Refining a nanobody against a HypC-family chaperone

The target is a HypC/HybG/HupF family hydrogenase formation chaperone from a Demequina species, and the binder is a 112-residue nanobody. All structures and binding changes here come from a computational model that assesses predicted interfaces, and none is measured.

Target sequence: MCLGEIGRVESVDADGRLSVRVGARLRDAAALIPGVVPTPGTWVLINSGIVLEELEPERARDALEIRHAWHLQEPMEVAS

Starting nanobody: EVQLVESGGGLVQAGGSLRLSCVASGISVDSSVLAWYRQPPGNERDWVATIGRLATLYADSVKGRFTVSRDNAKNTLYLQMNSLEPEDTATYYCWDLFDNIWGQGTLVTVSS

Backbone model:
Amino acid sequence: MCLGEIGRVESVDADGRLSVRVGARLRDAAALIPGVVPTPGTWVLINSGIVLEELEPERARDALEIRHAWHLQEPMEVAS
Amino acid sequence: EVQLVESGGGLVQAGGSLRLSCVASGISVDSSVLAWYRQPPGNERDWVATIGRLATLYADSVKGRFTVSRDNAKNTLYLQMNSLEPEDTATYYCWDLFDNIWGQGTLVTVSS
């Protein structure tokens, strides 16, 4: 919730609002710095509908792998 | 190896100011997404602020009073806390979002 989401910009409208693909979901986001609006295809970190960072593809891949590994490493064992 | 070390906590009177430091090693504060969290005594951690290159976000409870900044020369993240209130009493942690690394924390106590 406070961590943010990593996704890829899918579209940007005329007002500079972004649609960001996060897994199977689309999220609305805004870039707060005029003239610094990520383009479609760019990886971004968003939180509370705000773009916090543009990510190089390698950085985004590494971060997603870590997040995926943490999710997979958190056991689904209810008996533990 | 990534390490974060917080410092600057202490006892301060309500209405006062305090600046916390988070010294990073193994990463550059300039190219990382970093956050401040706090844990009041007997409570869960609360988000305070997150800084990235394109935006800095603050919790509503600290907006206008707290400011996050970076010092690239010292590889340090700062939290400037002004107009402190007793409710700001907590252990403050810095956190590296990409590496999921926390510092050990620094205690801030605000007395009336």

Numbering runs sequentially along each chain, not by an antibody scheme. In the starting model, the nanobody's CDR2 lies along a target strand, where binder Arg53 and Leu54 form backbone hydrogen bonds with target Leu52, and Arg53 makes a salt bridge to target Glu53. Val33 of CDR1 rests on target Leu45 and Glu53. CDR3 reaches from target Leu3 to the helical residues Arg59, Ala63 and Trp70, while framework Trp47 touches target Cys2.

Each round makes one substitution in the template, the best design so far. A substitution is carried forward only if it improves predicted binding.

1. L57F changes a CDR2 leucine that sits against target Asn47, Ile50 and Leu52. For this substitution, the model expects binding to fall. It finds no reliable pose, so the new contacts are unknown. A rigid aromatic ring may be too bulky for this spot, and Leu57 stays.

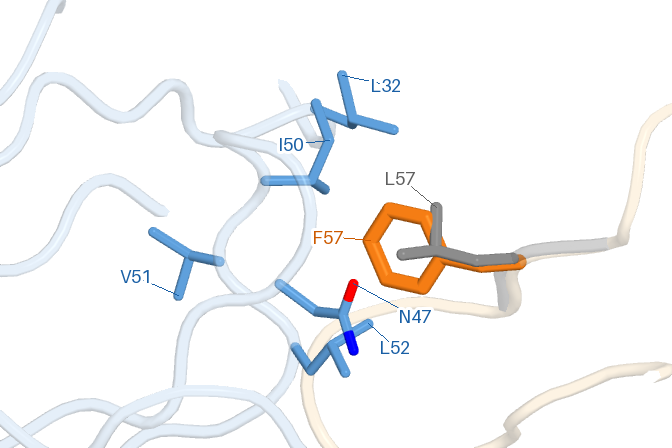
L57F laid onto the earlier pose near target Asn47, Ile50 and Leu52, with the old side chain gray, the new one orange and target residues blue. Here and below, any dashes link polar atoms that lie close in one sampled model; a bond that most other predictions lack is treated as absent in the text.

2. L54Y replaces the CDR2 leucine that lies on target Val51, Leu52 and Glu53 and pairs its backbone with Leu52. Per the model, it probably lowers affinity for the target. The variant cannot be placed with confidence. Tyrosine is larger and more polar than leucine, and may fit the strand less well.

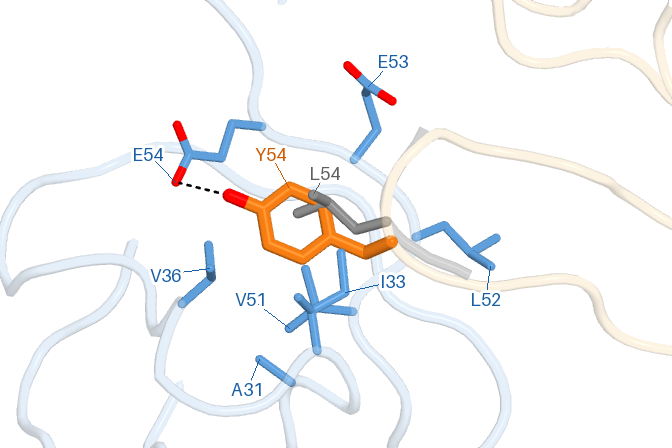
L54Y with target Ile33, Val51, Leu52 and Glu53.

3. G52R puts a long, charged side chain on a CDR2 glycine that only grazes target Leu52 and Glu53. The likely effect is that predicted binding gets weaker. No dependable pose emerges. Although arginine could in principle pair with Glu53, there may be no room for it so close to the strand.

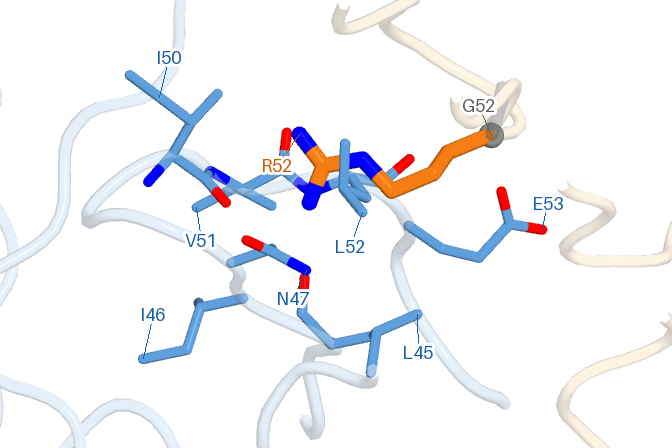
G52R laid onto the earlier pose beside target Leu52 and Glu53.

4. F98L alters a CDR3 phenylalanine that contacts target Leu55 on the strand and Arg59 and Ala63 on the helix. The model expects binding to rise sharply, and this variant becomes the template. Leu98 touches the same residues, while binder Tyr37 gains a hydrogen bond to the backbone of target Cys2. The smaller, nonaromatic side chain plausibly fits better between strand and helix, letting the rest of the nanobody settle.

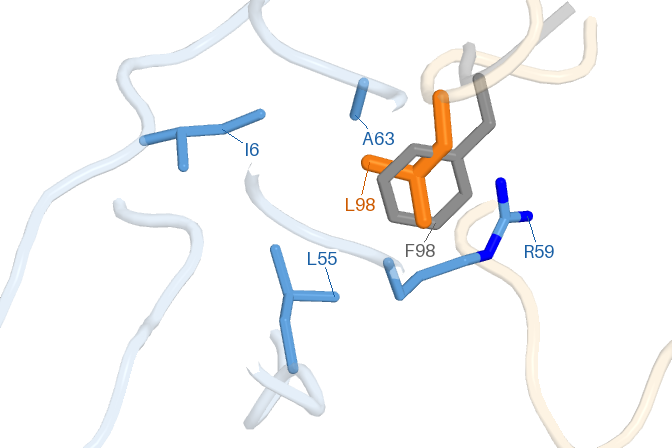
F98L with target Leu55, Arg59 and Ala63.

5. L54D puts an acid in place of binder Leu54, which in this template touches target Ile33 as well as Val51, Leu52 and Glu53. Per the model, affinity probably drops steeply. Asp54 keeps the backbone pairing but stops packing against Glu53, and the Tyr37 hydrogen bond disappears. Its negative charge also lies close to target Glu54, so repulsion probably adds to the cost of losing nonpolar surface.

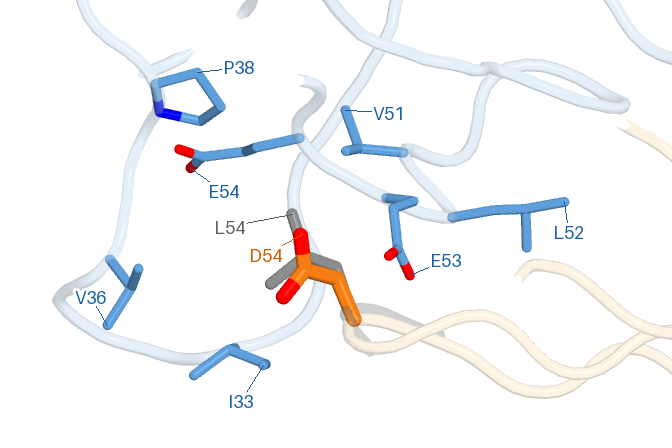
L54D with target Ile33, Val51, Leu52 and Glu54.

6. G52F places an aromatic ring at binder Gly52, which has only glancing contact with target Leu52 and Glu53. The likely effect is much weaker predicted binding, and the model offers no trustworthy pose. Since a charged and a nonpolar side chain both do poorly, the obstacle is probably space, or a backbone shape that needs glycine.

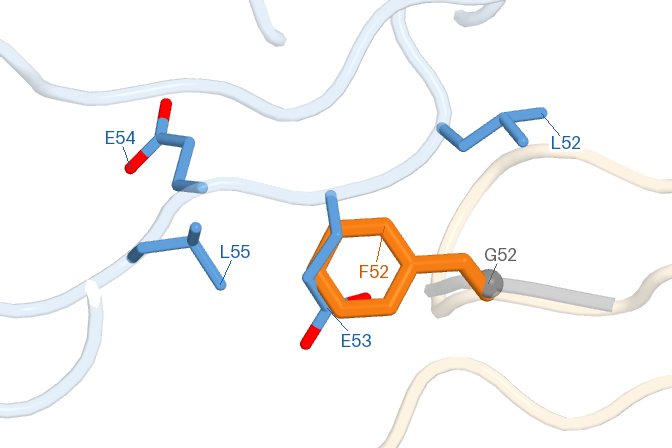
G52F laid onto the earlier pose near target Leu52, Glu53 and Leu55.

7. L54Y is now tried in the template carrying Leu98, where binder Leu54 covers target Ile33 and the strand from Val51 to Glu53. The model expects binding to fall. Tyr54 retains those contacts and the backbone pairing, reaches target Ala31, Val36 and Glu54, and donates a hydrogen bond to Glu54. The contacts do not explain the loss, a reminder that touching more of the target need not mean a better fit.

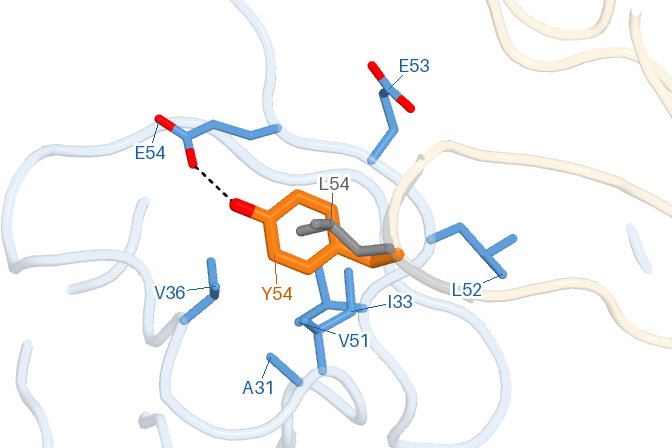
L54Y with target Ala31, Ile33, Val36 and Glu54.

8. V33H swaps the CDR1 valine resting on target Leu45 and Glu53 for histidine. Per the model, this probably lowers affinity by a wide margin. The complex has no convincing pose. A compact nonpolar side chain suits a neighbor like Leu45, and the larger, polar ring may crowd it.

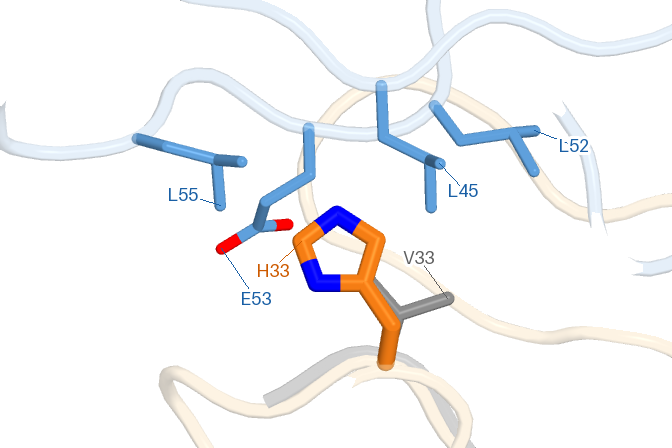
V33H laid onto the earlier pose near target Leu45 and Glu53.

9. L97F enlarges a CDR3 leucine that in this template leans on target Leu3. The likely effect is that predicted binding gets weaker. Phe97 leaves Leu3 and instead meets target Gly4, Ile6, Leu45 and Arg67. These contacts apparently do not make up for the aliphatic pairing with Leu3, so Leu97 stays.

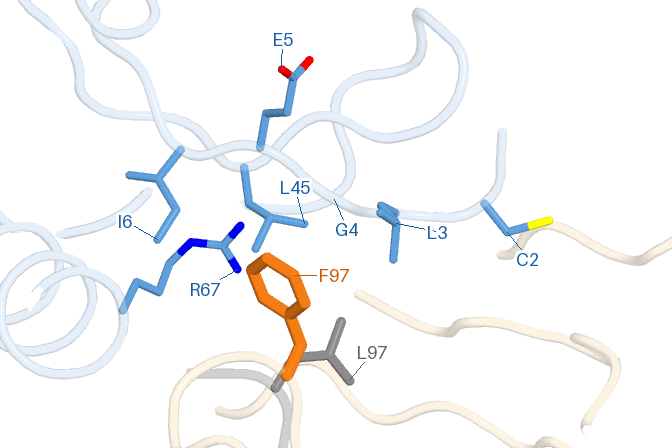
L97F with target Leu3, Ile6, Leu45 and Arg67.

10. L98M gives a flexible, unbranched side chain to the CDR3 position touching target Leu55, Arg59 and Ala63. The model expects binding to hold about level. The nanobody adopts a different pose, however, with Met98 against target Trp43, Ala60, Arg61 and Leu64. The tie therefore says little about how methionine fits the original site, and the template keeps Leu98.

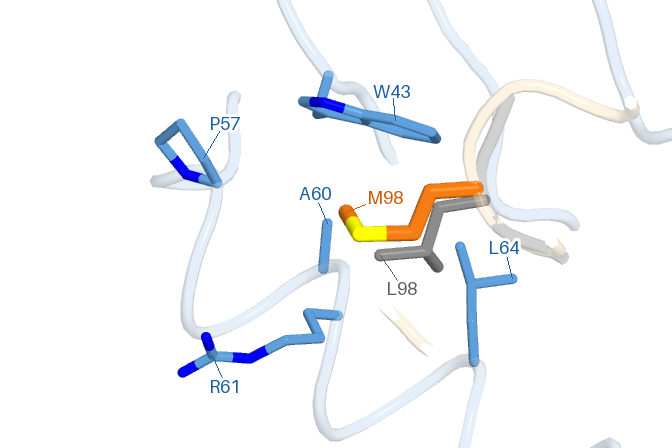
L98M, with the old binder laid onto the new pose, near target Trp43, Ala60, Arg61 and Leu64.

11. L57I moves the branch point of the CDR2 side chain lying on target Asn47, Ile50 and Leu52. Per the model, it probably does little to alter affinity. Ile57 keeps Asn47 and Leu52 but loses Ile50, and binder Leu98 slips off target Leu55. This position seems to accept an aliphatic residue of leucine's size, unlike the larger phenylalanine. With no gain, the template is unchanged.

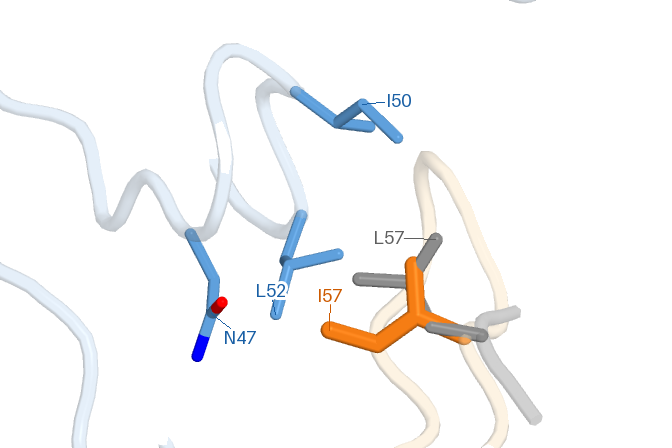
L57I with target Asn47, Ile50 and Leu52.

12. L54A trims binder Leu54, which contacts target Ile33, Val51, Leu52 and Glu53, to a methyl group. The likely effect is far weaker predicted binding. Ala54 preserves the backbone pairing and still touches Val51 and Leu52, but no longer reaches Ile33 or Glu53. Because no charge is introduced, the result suggests that leucine's nonpolar bulk matters in its own right.

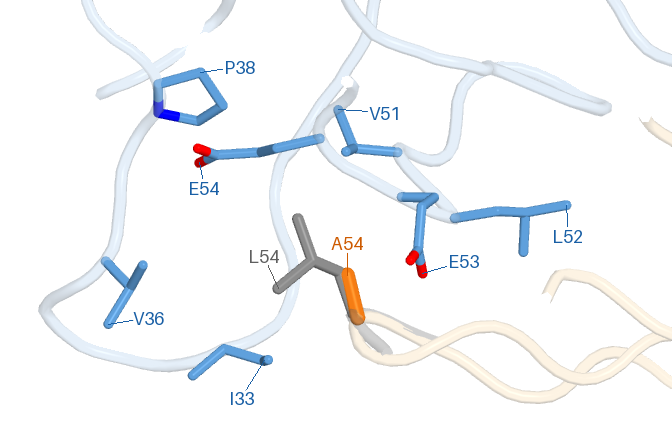
L54A with target Ile33, Val51, Leu52 and Glu53.

13. V33Y installs tyrosine where binder Val33 meets target Leu45 and Glu53. The model expects binding to fall sharply, and it cannot settle on a pose. Taken with histidine, this suggests that the space over Leu45 is too tight for a ring, though polarity could also contribute.

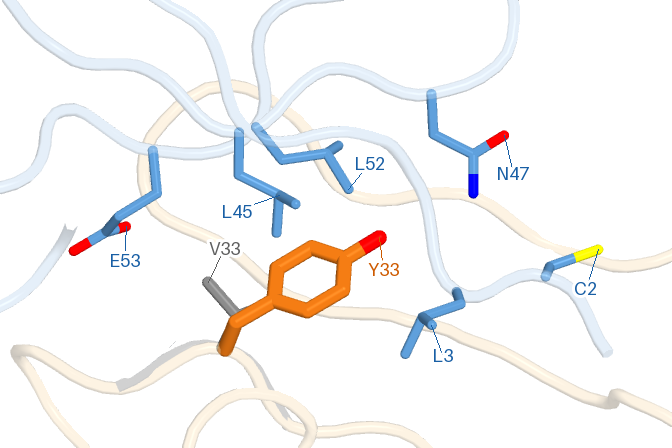
V33Y laid onto the earlier pose near target Leu45, Leu52 and Glu53.

14. L54T brings a short, branched side chain with a hydroxyl to the binder position covering target Ile33, Val51, Leu52 and Glu53. Per the model, affinity probably declines greatly. Thr54 keeps the backbone pairing and adds hydrogen bonds to the backbone of Val51 and Leu52, but packs only against Ile33. Polar bonds, which must compete with water, seem a poor trade for leucine's coverage of the strand.

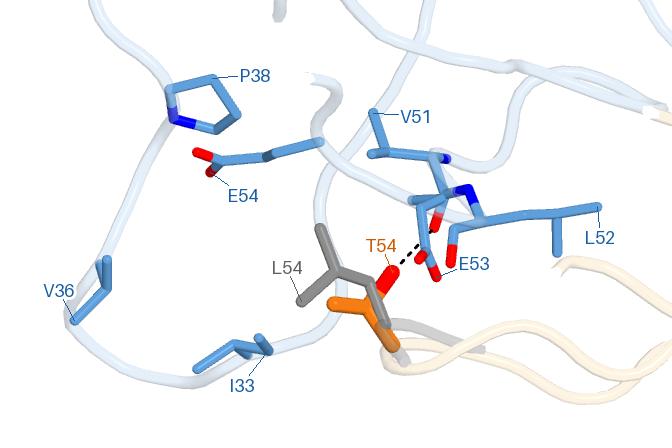
L54T with target Ile33, Val51 and Leu52.

15. L97I exchanges the CDR3 leucine on target Leu3 for its isomer. The likely effect is that predicted binding gets neither much stronger nor much weaker. Ile97 still rests on Leu3, which phenylalanine abandoned, so an aliphatic contact there may matter more than the exact branching. The template retains Leu97.

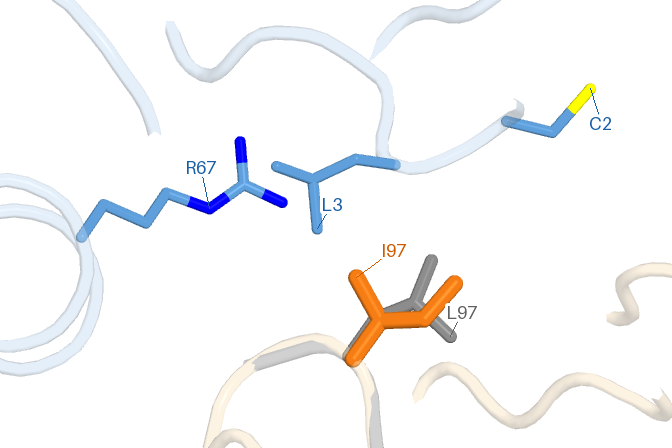
L97I with target Cys2, Leu3 and Arg67.

16. D99P replaces a CDR3 aspartate that forms a salt bridge with target Arg59. The model expects binding to fall steeply, and no reliable pose results. Proline both removes the charge and constrains the loop's backbone. Either could be responsible, and this substitution cannot separate them.

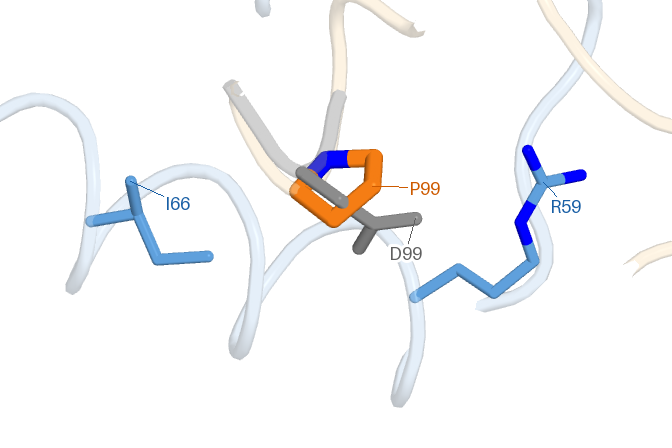
D99P with target Arg59 and Ile66.

17. L98Y puts a phenol ring at binder Leu98, amid target Leu55, Arg59 and Ala63. Per the model, it probably lowers affinity a great deal. The variant's placement is too uncertain to read contacts from. Both phenylalanine and tyrosine trail leucine here, which suggests that aromatic bulk fits poorly between the strand and the helix.

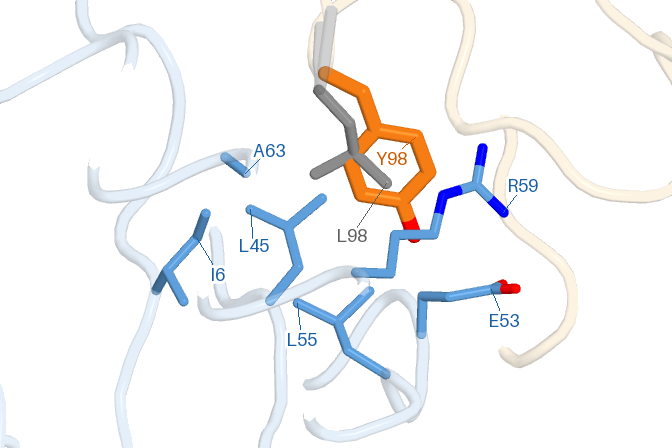
L98Y with target Leu55, Arg59 and Ala63.

18. R53K changes a CDR2 arginine whose backbone hydrogen-bonds to target Leu52 and Glu53. In this template it also lies against Glu53, but lacks the salt bridge of the starting design. The likely effect is stronger predicted binding, and the variant becomes the template. Lys53 keeps those contacts and restores the salt bridge, while binder Ser31 and Ser32 gain hydrogen bonds to target Arg59. The slimmer lysine may position its charge more easily and let CDR1 approach the helix.

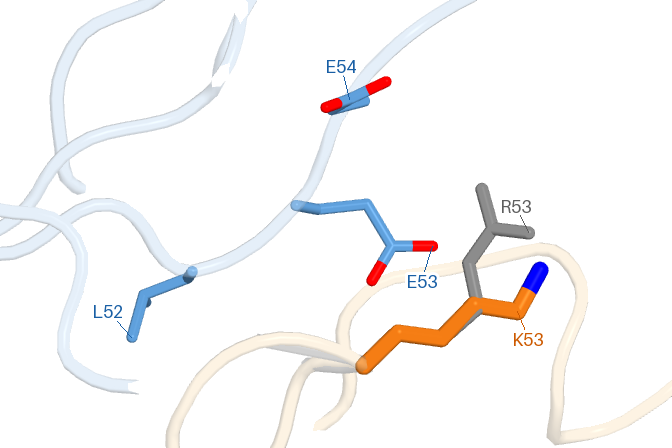
R53K with target Leu52, Glu53 and Glu54.

19. L54Y is tested next to the new Lys53, with binder Leu54 still on target Ile33, Val51, Leu52 and Glu53. The model expects binding to fall. Tyr54 again reaches target Val36 and hydrogen-bonds to Glu54. However, binder Ser31 loses its bond to Arg59, Thr50 its contact with Leu52, and Lys53 its packing against Glu53. The ring may be displacing its neighbors, and Leu54 stays.

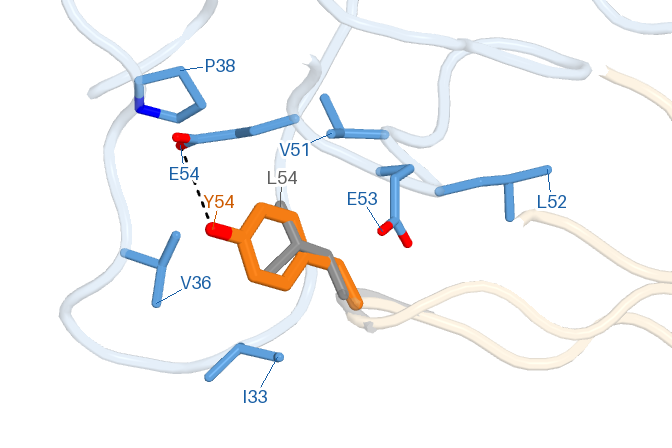
L54Y with target Ile33, Val36, Leu52 and Glu54.

The best design overall carries F98L and R53K. Its modelled interface is confident, and its predicted binding is far better than that of the starting nanobody.

Final nanobody: EVQLVESGGGLVQAGGSLRLSCVASGISVDSSVLAWYRQPPGNERDWVATIGKLATLYADSVKGRFTVSRDNAKNTLYLQMNSLEPEDTATYYCWDLLDNIWGQGTLVTVSS

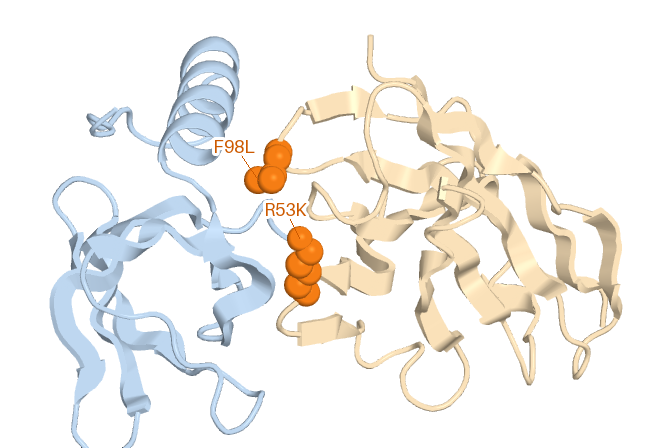
The final complex, with the target pale blue, the binder pale orange and the side chains changed by F98L and R53K as orange spheres.

For this target, the predictions favor a binder that pairs its backbone with the strand at Leu52 and covers the nearby surface with modest aliphatic side chains. At binder position 54, over target Ile33 and Val51 to Glu53, leucine outdoes smaller, polar, acidic and aromatic replacements. Leucine also suits position 98, against target Leu55, Arg59 and Ala63, with methionine matching it only in another pose. Leucine or isoleucine serves at position 57, near target Asn47 and Leu52, and at position 97, on target Leu3. Binder Val33 and Gly52 are best left small.

Around this core, the predictions favor complementary charges: binder Lys53 for target Glu53, and binder Asp99 for target Arg59, which also hydrogen-bonds with binder Ser31 and Ser32. They disfavor rings at binder positions 33, 52, 54, 57, 97 and 98, arginine at 52, proline at 99, and a negative charge beside target Glu54.